# Side-chain preferences of a minibinder against a pyridoxamine 5'-phosphate oxidase family protein

A tryptophan on one of the target's strands was the most distinctive residue of the site, which also took in a proline-glycine loop and a helical patch of leucines and aspartates. The target was a pyridoxamine 5'-phosphate oxidase family protein from Microbacteriaceae, and the 69-residue minibinder met it with two helices. All structures and binding outcomes were computational estimates, and none was measured.

Target sequence: MADDSVSVTKQLTVAECWSLLEKDGVGRLATATVDPVTGDVTPDIFPINFHVFQERILFRTAPGSKLIDLTEQPTVAFQTDGHRGRIHWSVVARGVARRMMFDADILESGILDLQSTLPTEKWNYVRIEVETITGIRFDAAR

Starting binder sequence: SKERKLRLLQKMYKDAKEALQDLKDMLKEAKKDPNPIERERLIKKFEKEIKEVKERIASLEKKIKEAKQ

A model of the two together, with the target as the first chain:
Amino acid sequence: MADDSVSVTKQLTVAECWSLLEKDGVGRLATATVDPVTGDVTPDIFPINFHVFQERILFRTAPGSKLIDLTEQPTVAFQTDGHRGRIHWSVVARGVARRMMFDADILESGILDLQSTLPTEKWNYVRIEVETITGIRFDAAR
Amino acid sequence: SKERKLRLLQKMYKDAKEALQDLKDMLKEAKKDPNPIERERLIKKFEKEIKEVKERIASLEKKIKEAKQ
């Protein structure tokens, strides 16, 4: 049971956020699709295995994915979180997703060594060009 | 290393070949979509992705050949 005391929530610096993402892991990718006729916005969120290289967040998607249309270079948000003992943290990165076009970039990036715990693992190598990254840290009351 | 680069190229090639077959299957199913607007959208999308993966396969075949020399 959470008591009346409130855990102190602290903002992470940009450097702290990137440091927390150094190890490959699982995160969530949020996307939005705009109906070109009605203007309706449909949000979606799905898990990805991610790898960070040069302050960009990389992941792989299946061919023909319905979850993200890379031809439109969509604005996306990425989130991951974790803990060590009682200290919990969450990081959100926002930016633009782009398909990696050049084999040399893919080979250099380390994404081909990324272990996948998810069913997606095929040839669409995607890079999030991060525009903002923010995070919080707090001591869980338990 | 030269051996690691060859291994990674071969992994990309295998993934691309599998993706090509999956995309061909998806295109076949898309041609059966009863909604004509959605059908045309999916066919165009998958034909574009097929073209792109074929280009990557050709590029990888050349790079793998060069890496073995």

Each mutant was made from and compared with the working design, the best so far, which was initially the starting binder.

## 1. Binder Leu23

In silico, phenylalanine in place of Leu23 lowered affinity. The leucine, on helix 1, had rested against target Pro63. The mutant could not be placed reliably, perhaps because the ring fitted poorly beside that loop.

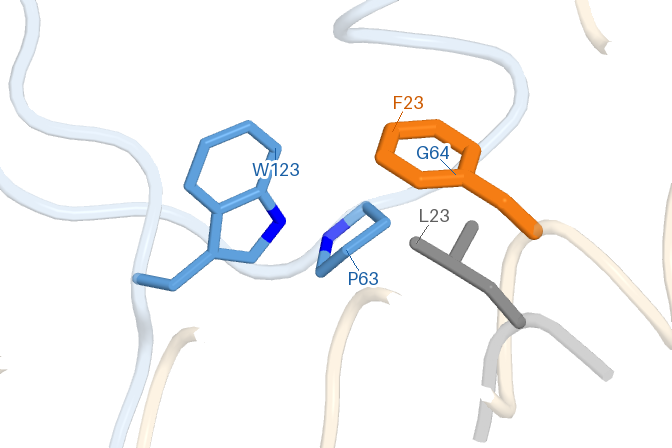
Phenylalanine (orange) in place of Leu23 (gray), with target Pro63, Gly64 and Trp123 (blue). These views use one predicted model apiece and draw its polar contacts as dashes; some don't hold up in repeat predictions, and the text doesn't count them.

## 2. Binder Val53 and Arg56

Tryptophan in place of Val53 with valine in place of Arg56, both on helix 2, had an unfavorable predicted effect on binding. Arg56 had hydrogen-bonded to the backbones of target Met100 and Trp123, formed a salt bridge with Asp103 and touched Tyr125. Valine, incapable of those polar bonds, lay against target Met101 and Phe102 in a shifted pose, while position 53 moved from target Trp123 to Asn124. Neither mutation could be blamed separately.

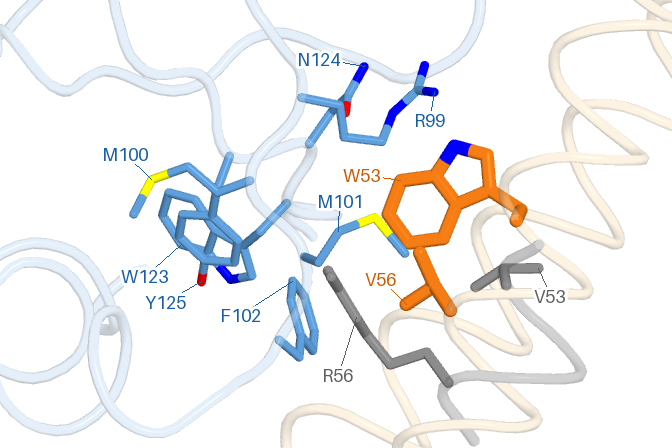
Tryptophan in place of Val53 and valine in place of Arg56, with target Met101, Phe102, Trp123 and Asn124.

## 3. Binder Lys45

With isoleucine in place of Lys45, computed affinity was essentially unchanged. This helix 2 position gave up contact with target Gly64 and a hydrogen bond to the Ser65 backbone. New hydrophobic contact with target Ile68 may have compensated, but the mutation was not kept.

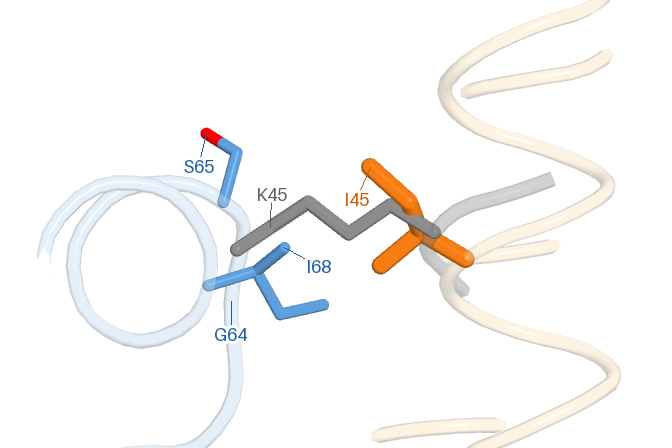
Isoleucine in place of Lys45, with target Gly64, Ser65 and Ile68.

## 4. Binder Met26 and Arg56

When tryptophans stood in place of Met26 and Arg56, binding was expected to be far poorer. Met26, on helix 1, had touched target Pro63, and tryptophan could not reproduce the arginine's salt bridge. No dependable pose emerged to show what either ring did.

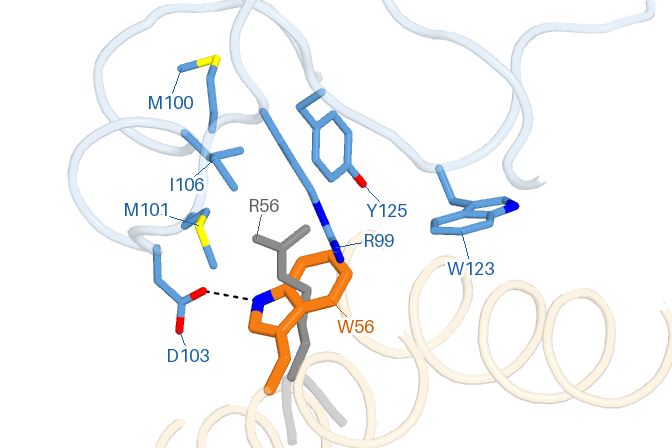
Tryptophan in place of Arg56, with target Met100, Asp103 and Trp123.

## 5. Binder Ala19

Introduced into helix 1, glutamine in place of Ala19 compromised modelled affinity. The alanine's methyl group had fitted against target Pro63 and Trp123. A longer, polar side chain probably lacked room there, although the mutant's placement was uncertain.

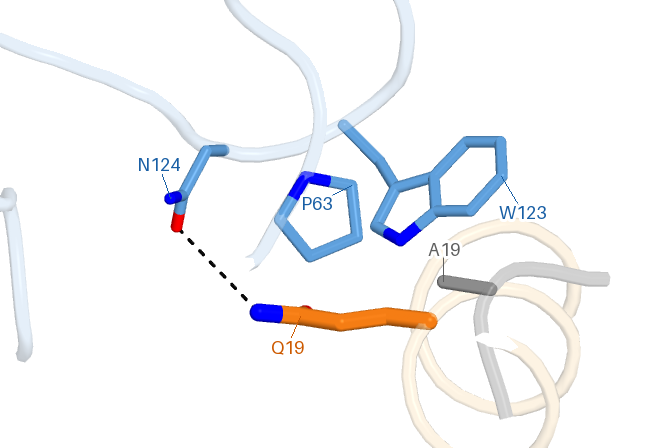
Glutamine in place of Ala19, with target Pro63, Trp123 and Asn124.

## 6. Binder Arg56

In silico, isoleucine in place of Arg56 weakened binding. No trustworthy pose was found, but a branched hydrocarbon could neither donate hydrogen bonds to the target backbone nor pair with target Asp103, which plausibly explained the loss.

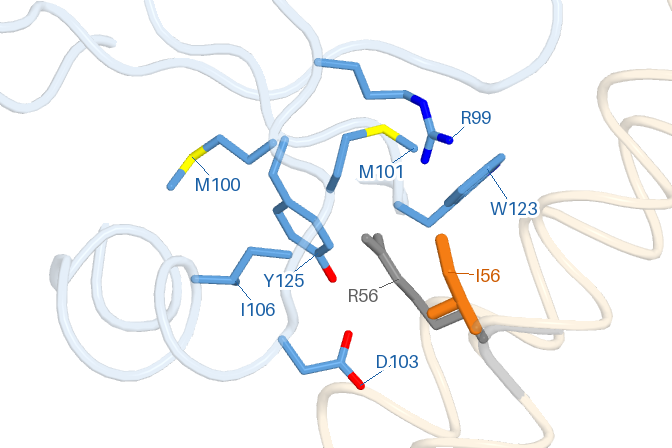
Isoleucine in place of Arg56, overlaid on the earlier design's pose, with target Met100, Asp103 and Trp123.

## 7. Binder Arg56

The predicted effect of alanine in place of Arg56 was strongly unfavorable. The pose was again unresolved. Alanine lacked both the arginine's polar tip and the length to reach target Tyr125, suggesting that chemistry and reach both mattered.

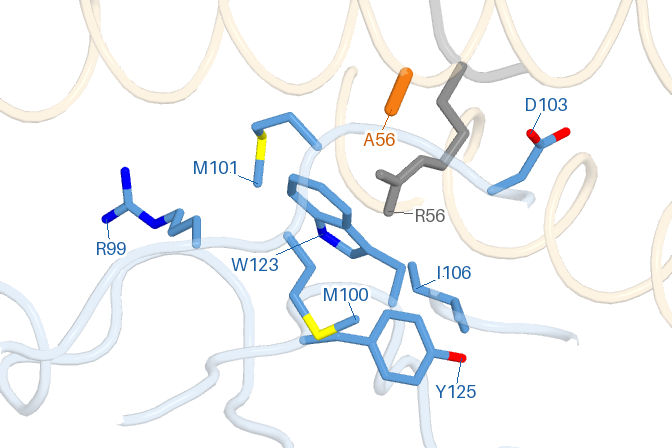
Alanine in place of Arg56, with target Asp103, Trp123 and Tyr125.

## 8. Binder Met26

With only tryptophan in place of Met26, computed affinity was reduced. The ring retained target Pro63 and added Gly64, but binder Arg56 lost its hold on target Tyr125 and the Trp123 backbone. Bulk at the loop apparently disturbed contacts elsewhere. The loss was smaller than in mutant 4, implying that replacing Arg56 had added to the damage there.

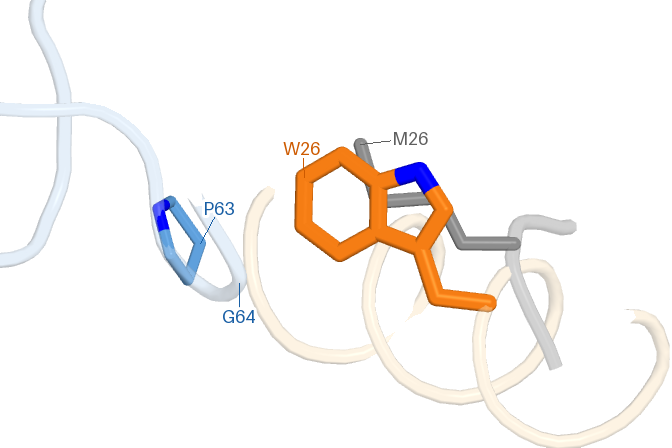
Tryptophan in place of Met26, with target Pro63 and Gly64.

## 9. Binder Arg4 and Leu60

When lysine stood in place of Arg4 and valine in place of Leu60, binding was expected to be better. Arg4, on helix 1, had formed a salt bridge with target Asp113, and Leu60, on helix 2, had leaned on target Asp103. Both shorter replacements only grazed those partners, so the contacts did not explain the gain. The pair entered the working design, with neither credited alone.

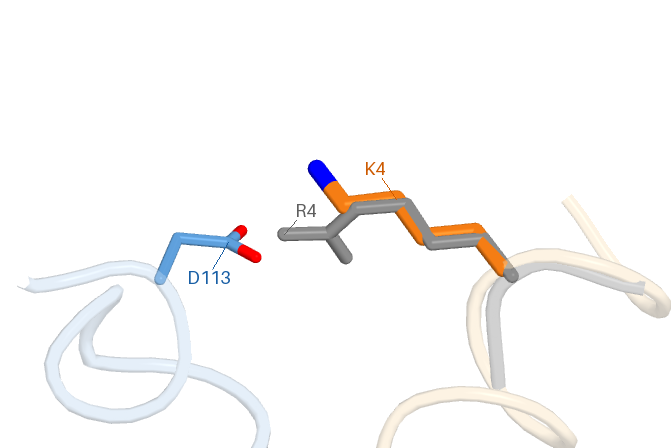
Lysine in place of Arg4, with target Asp113.

## 10. Binder Lys63

Introduced into helix 2, asparagine in place of Lys63 improved modelled affinity. A salt bridge to target Asp103 became a hydrogen bond, possibly cheaper to form with a shorter, less flexible side chain. Binder Lys5 also gained contact with target Leu107, as did binder Asp15 and Glu18 with target Lys122. The mutation was carried forward.

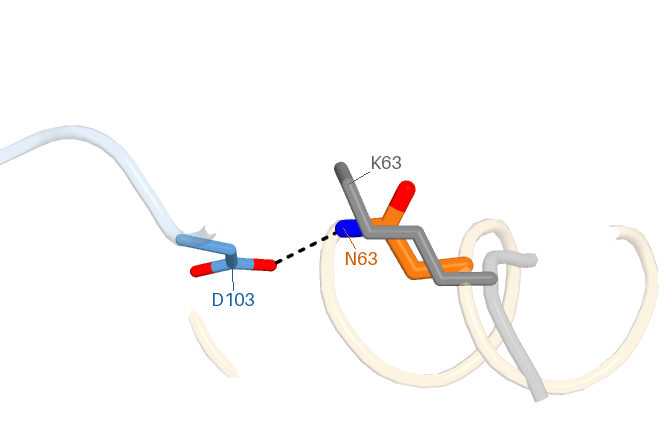
Asparagine in place of Lys63, with target Asp103.

## 11. Binder Asp15

In silico, tyrosine in place of Asp15 left affinity about the same. This helix 1 position switched from target Lys122 to Glu121. Binder Lys11 gained a hydrogen bond to the target Leu112 backbone, while binder Glu18 lost its salt bridge to target Lys122. These changes may have cancelled, and tyrosine was not adopted.

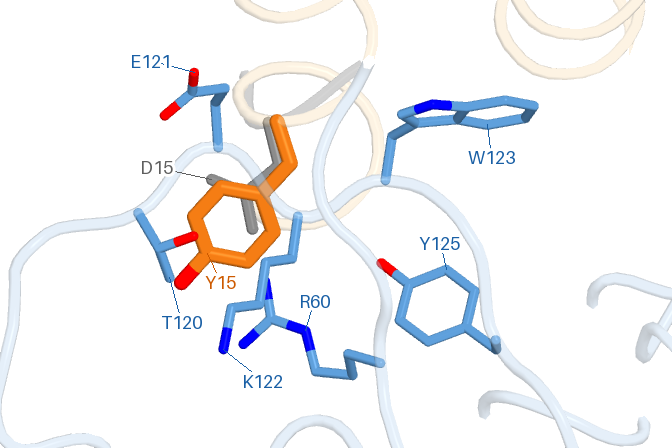
Tyrosine in place of Asp15, with target Glu121 and Lys122.

## 12. Binder Glu49

The predicted effect of valine in place of Glu49 was severely unfavorable. From helix 2, the glutamate had lain against target Ile68 and Trp123 and hydrogen-bonded to the Gly64 backbone. Valine made no persistent target contact, presumably being too short and lacking a hydrogen-bond acceptor.

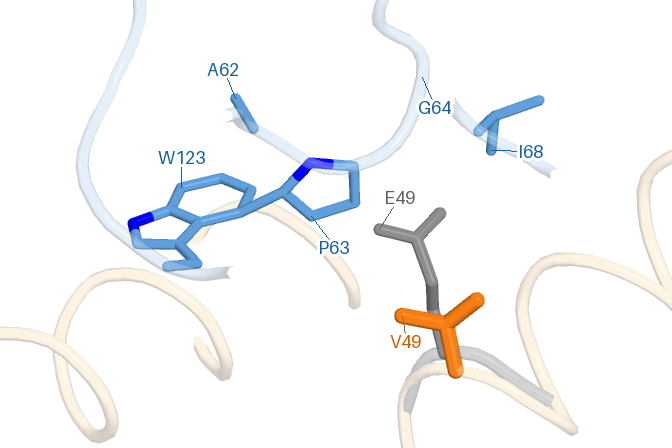
Valine in place of Glu49, with target Gly64, Ile68 and Trp123.

## 13. Binder Asp15

With leucine in place of Asp15, computed affinity was improved. Leucine exchanged target Lys122 for Glu121, and binder Lys11 again bonded to the target Leu112 backbone, although salt bridges to target Lys122 and Arg99 disappeared. Tyrosine had also removed the charge and made similar contacts without benefit, so leucine's more compact shape may have better suited the aliphatic stem of Glu121. It joined the working design.

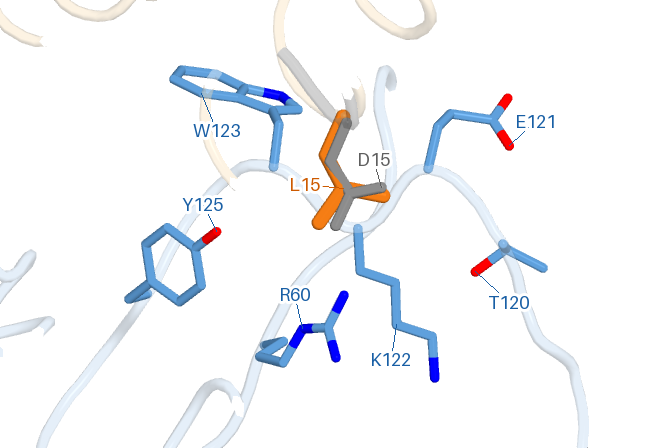
Leucine in place of Asp15, with target Glu121 and Lys122.

## 14. Binder Leu23 and Met26

When phenylalanines stood in place of Leu23 and Met26, binding was expected to be much poorer. Both kept contact with target Pro63, the first adding Ile68 and Trp123 and the second Gly64. However, binder Lys5 left target Leu107 and binder Glu18 left target Glu121, suggesting that helix 1 sat less well.

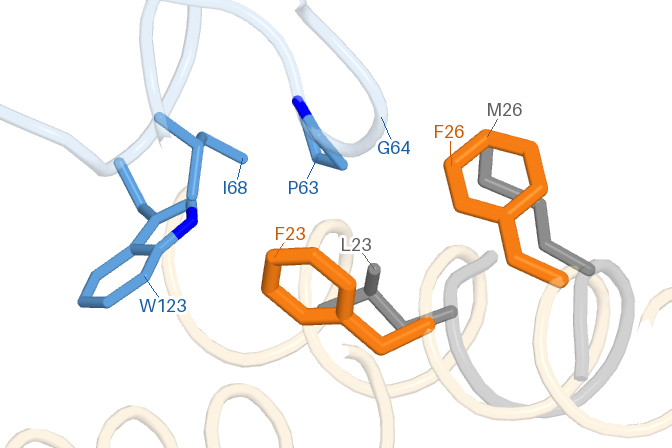
Phenylalanines in place of Leu23 and Met26, with target Pro63, Gly64, Ile68 and Trp123.

## 15. Binder Glu49

Introduced into the binder, lysine in place of Glu49 greatly compromised modelled affinity. In this working design, glutamate hydrogen-bonded to both target Trp123 and the Gly64 backbone. Lysine instead engaged target Ile68 and its backbone, probably because a donor could not fill an acceptor's role.

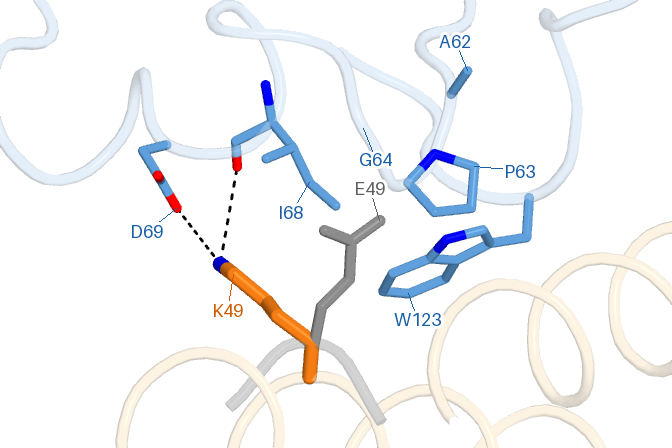
Lysine in place of Glu49, with target Gly64, Ile68 and Trp123.

## 16. Binder Leu23

In silico, phenylalanine in place of Leu23, now in the updated working design, sharply lowered affinity. The ring touched target Trp123 as well as Pro63, but binder Lys45 lost target Gly64 and Ser65, and binder Glu49 lost target Pro63. Crowding at this loop would also fit mutants 1 and 14.

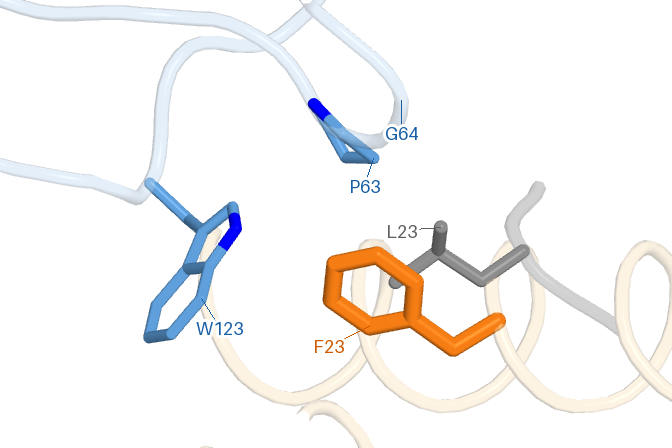
Phenylalanine in place of Leu23, with target Pro63, Gly64 and Trp123.

## 17. Binder Ala16 and Asn63

Isoleucine in place of Ala16 with aspartate in place of Asn63 had a very unfavorable predicted effect. On helix 1, isoleucine pressed against target Trp123, which alanine had scarcely reached. Aspartate replaced the hydrogen bond to target Asp103 with a close approach of negative charges. Repulsion, crowding or both could have been responsible.

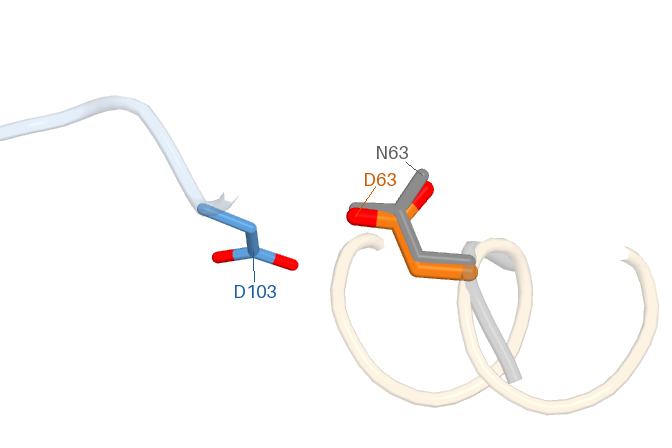
Aspartate in place of Asn63, with target Asp103.

## 18. Binder Glu49

With leucine in place of Glu49, computed affinity was greatly reduced. Leucine merely brushed target Trp123 and made neither of the glutamate's hydrogen bonds. Together with valine and lysine, it pointed to a need for the carboxylate.

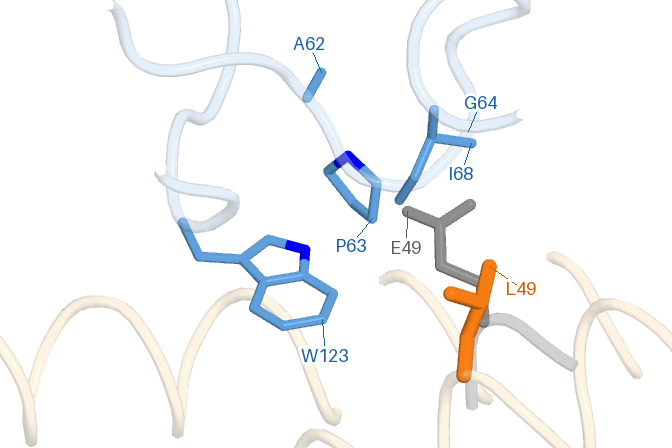
Leucine in place of Glu49, with target Pro63, Gly64 and Trp123.

## The final design and what the target favored

The best design carried lysine in place of Arg4, leucine in place of Asp15, valine in place of Leu60 and asparagine in place of Lys63. It was predicted to bind far better than the start, through a confidently modelled interface.

Final binder sequence: SKEKKLRLLQKMYKLAKEALQDLKDMLKEAKKDPNPIERERLIKKFEKEIKEVKERIASVEKNIKEAKQ

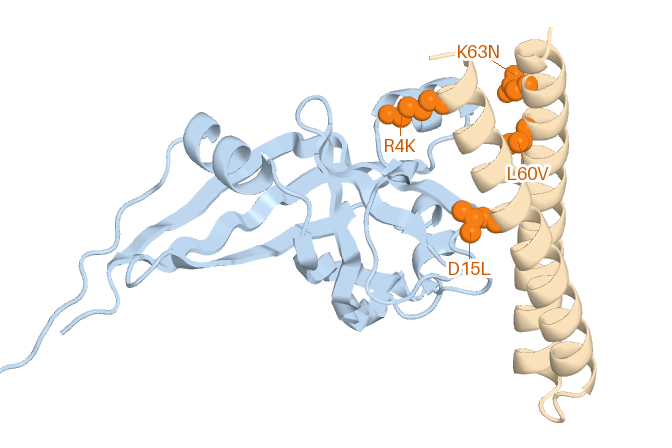
The final complex, with the target pale blue, the binder pale orange and side chains differing from the start as orange spheres.

The predictions favored two polar anchors on the binder's second helix: Glu49, accepting hydrogen bonds from target Gly64 and Trp123, and Arg56, engaging target Asp103 and the backbones of Met100 and Trp123. Facing target Asp103, a neutral asparagine was preferred to lysine at binder position 63. Binder Lys4 and Val60 were supported only as a pair, and position 45 tolerated isoleucine.

On the first helix, the predictions favored modest nonpolar side chains: Leu15 against target Glu121, a small Ala19 against target Pro63 and Trp123, and Leu23 and Met26 on the same proline. Binder Leu8, Leu9 and Met12 covered the patch around target Leu107 but were never varied. The predictions argued against replacing either anchor, enlarging Ala19, placing aromatic rings at binder positions 23 or 26 and, less certainly, bringing a negative charge beside target Asp103.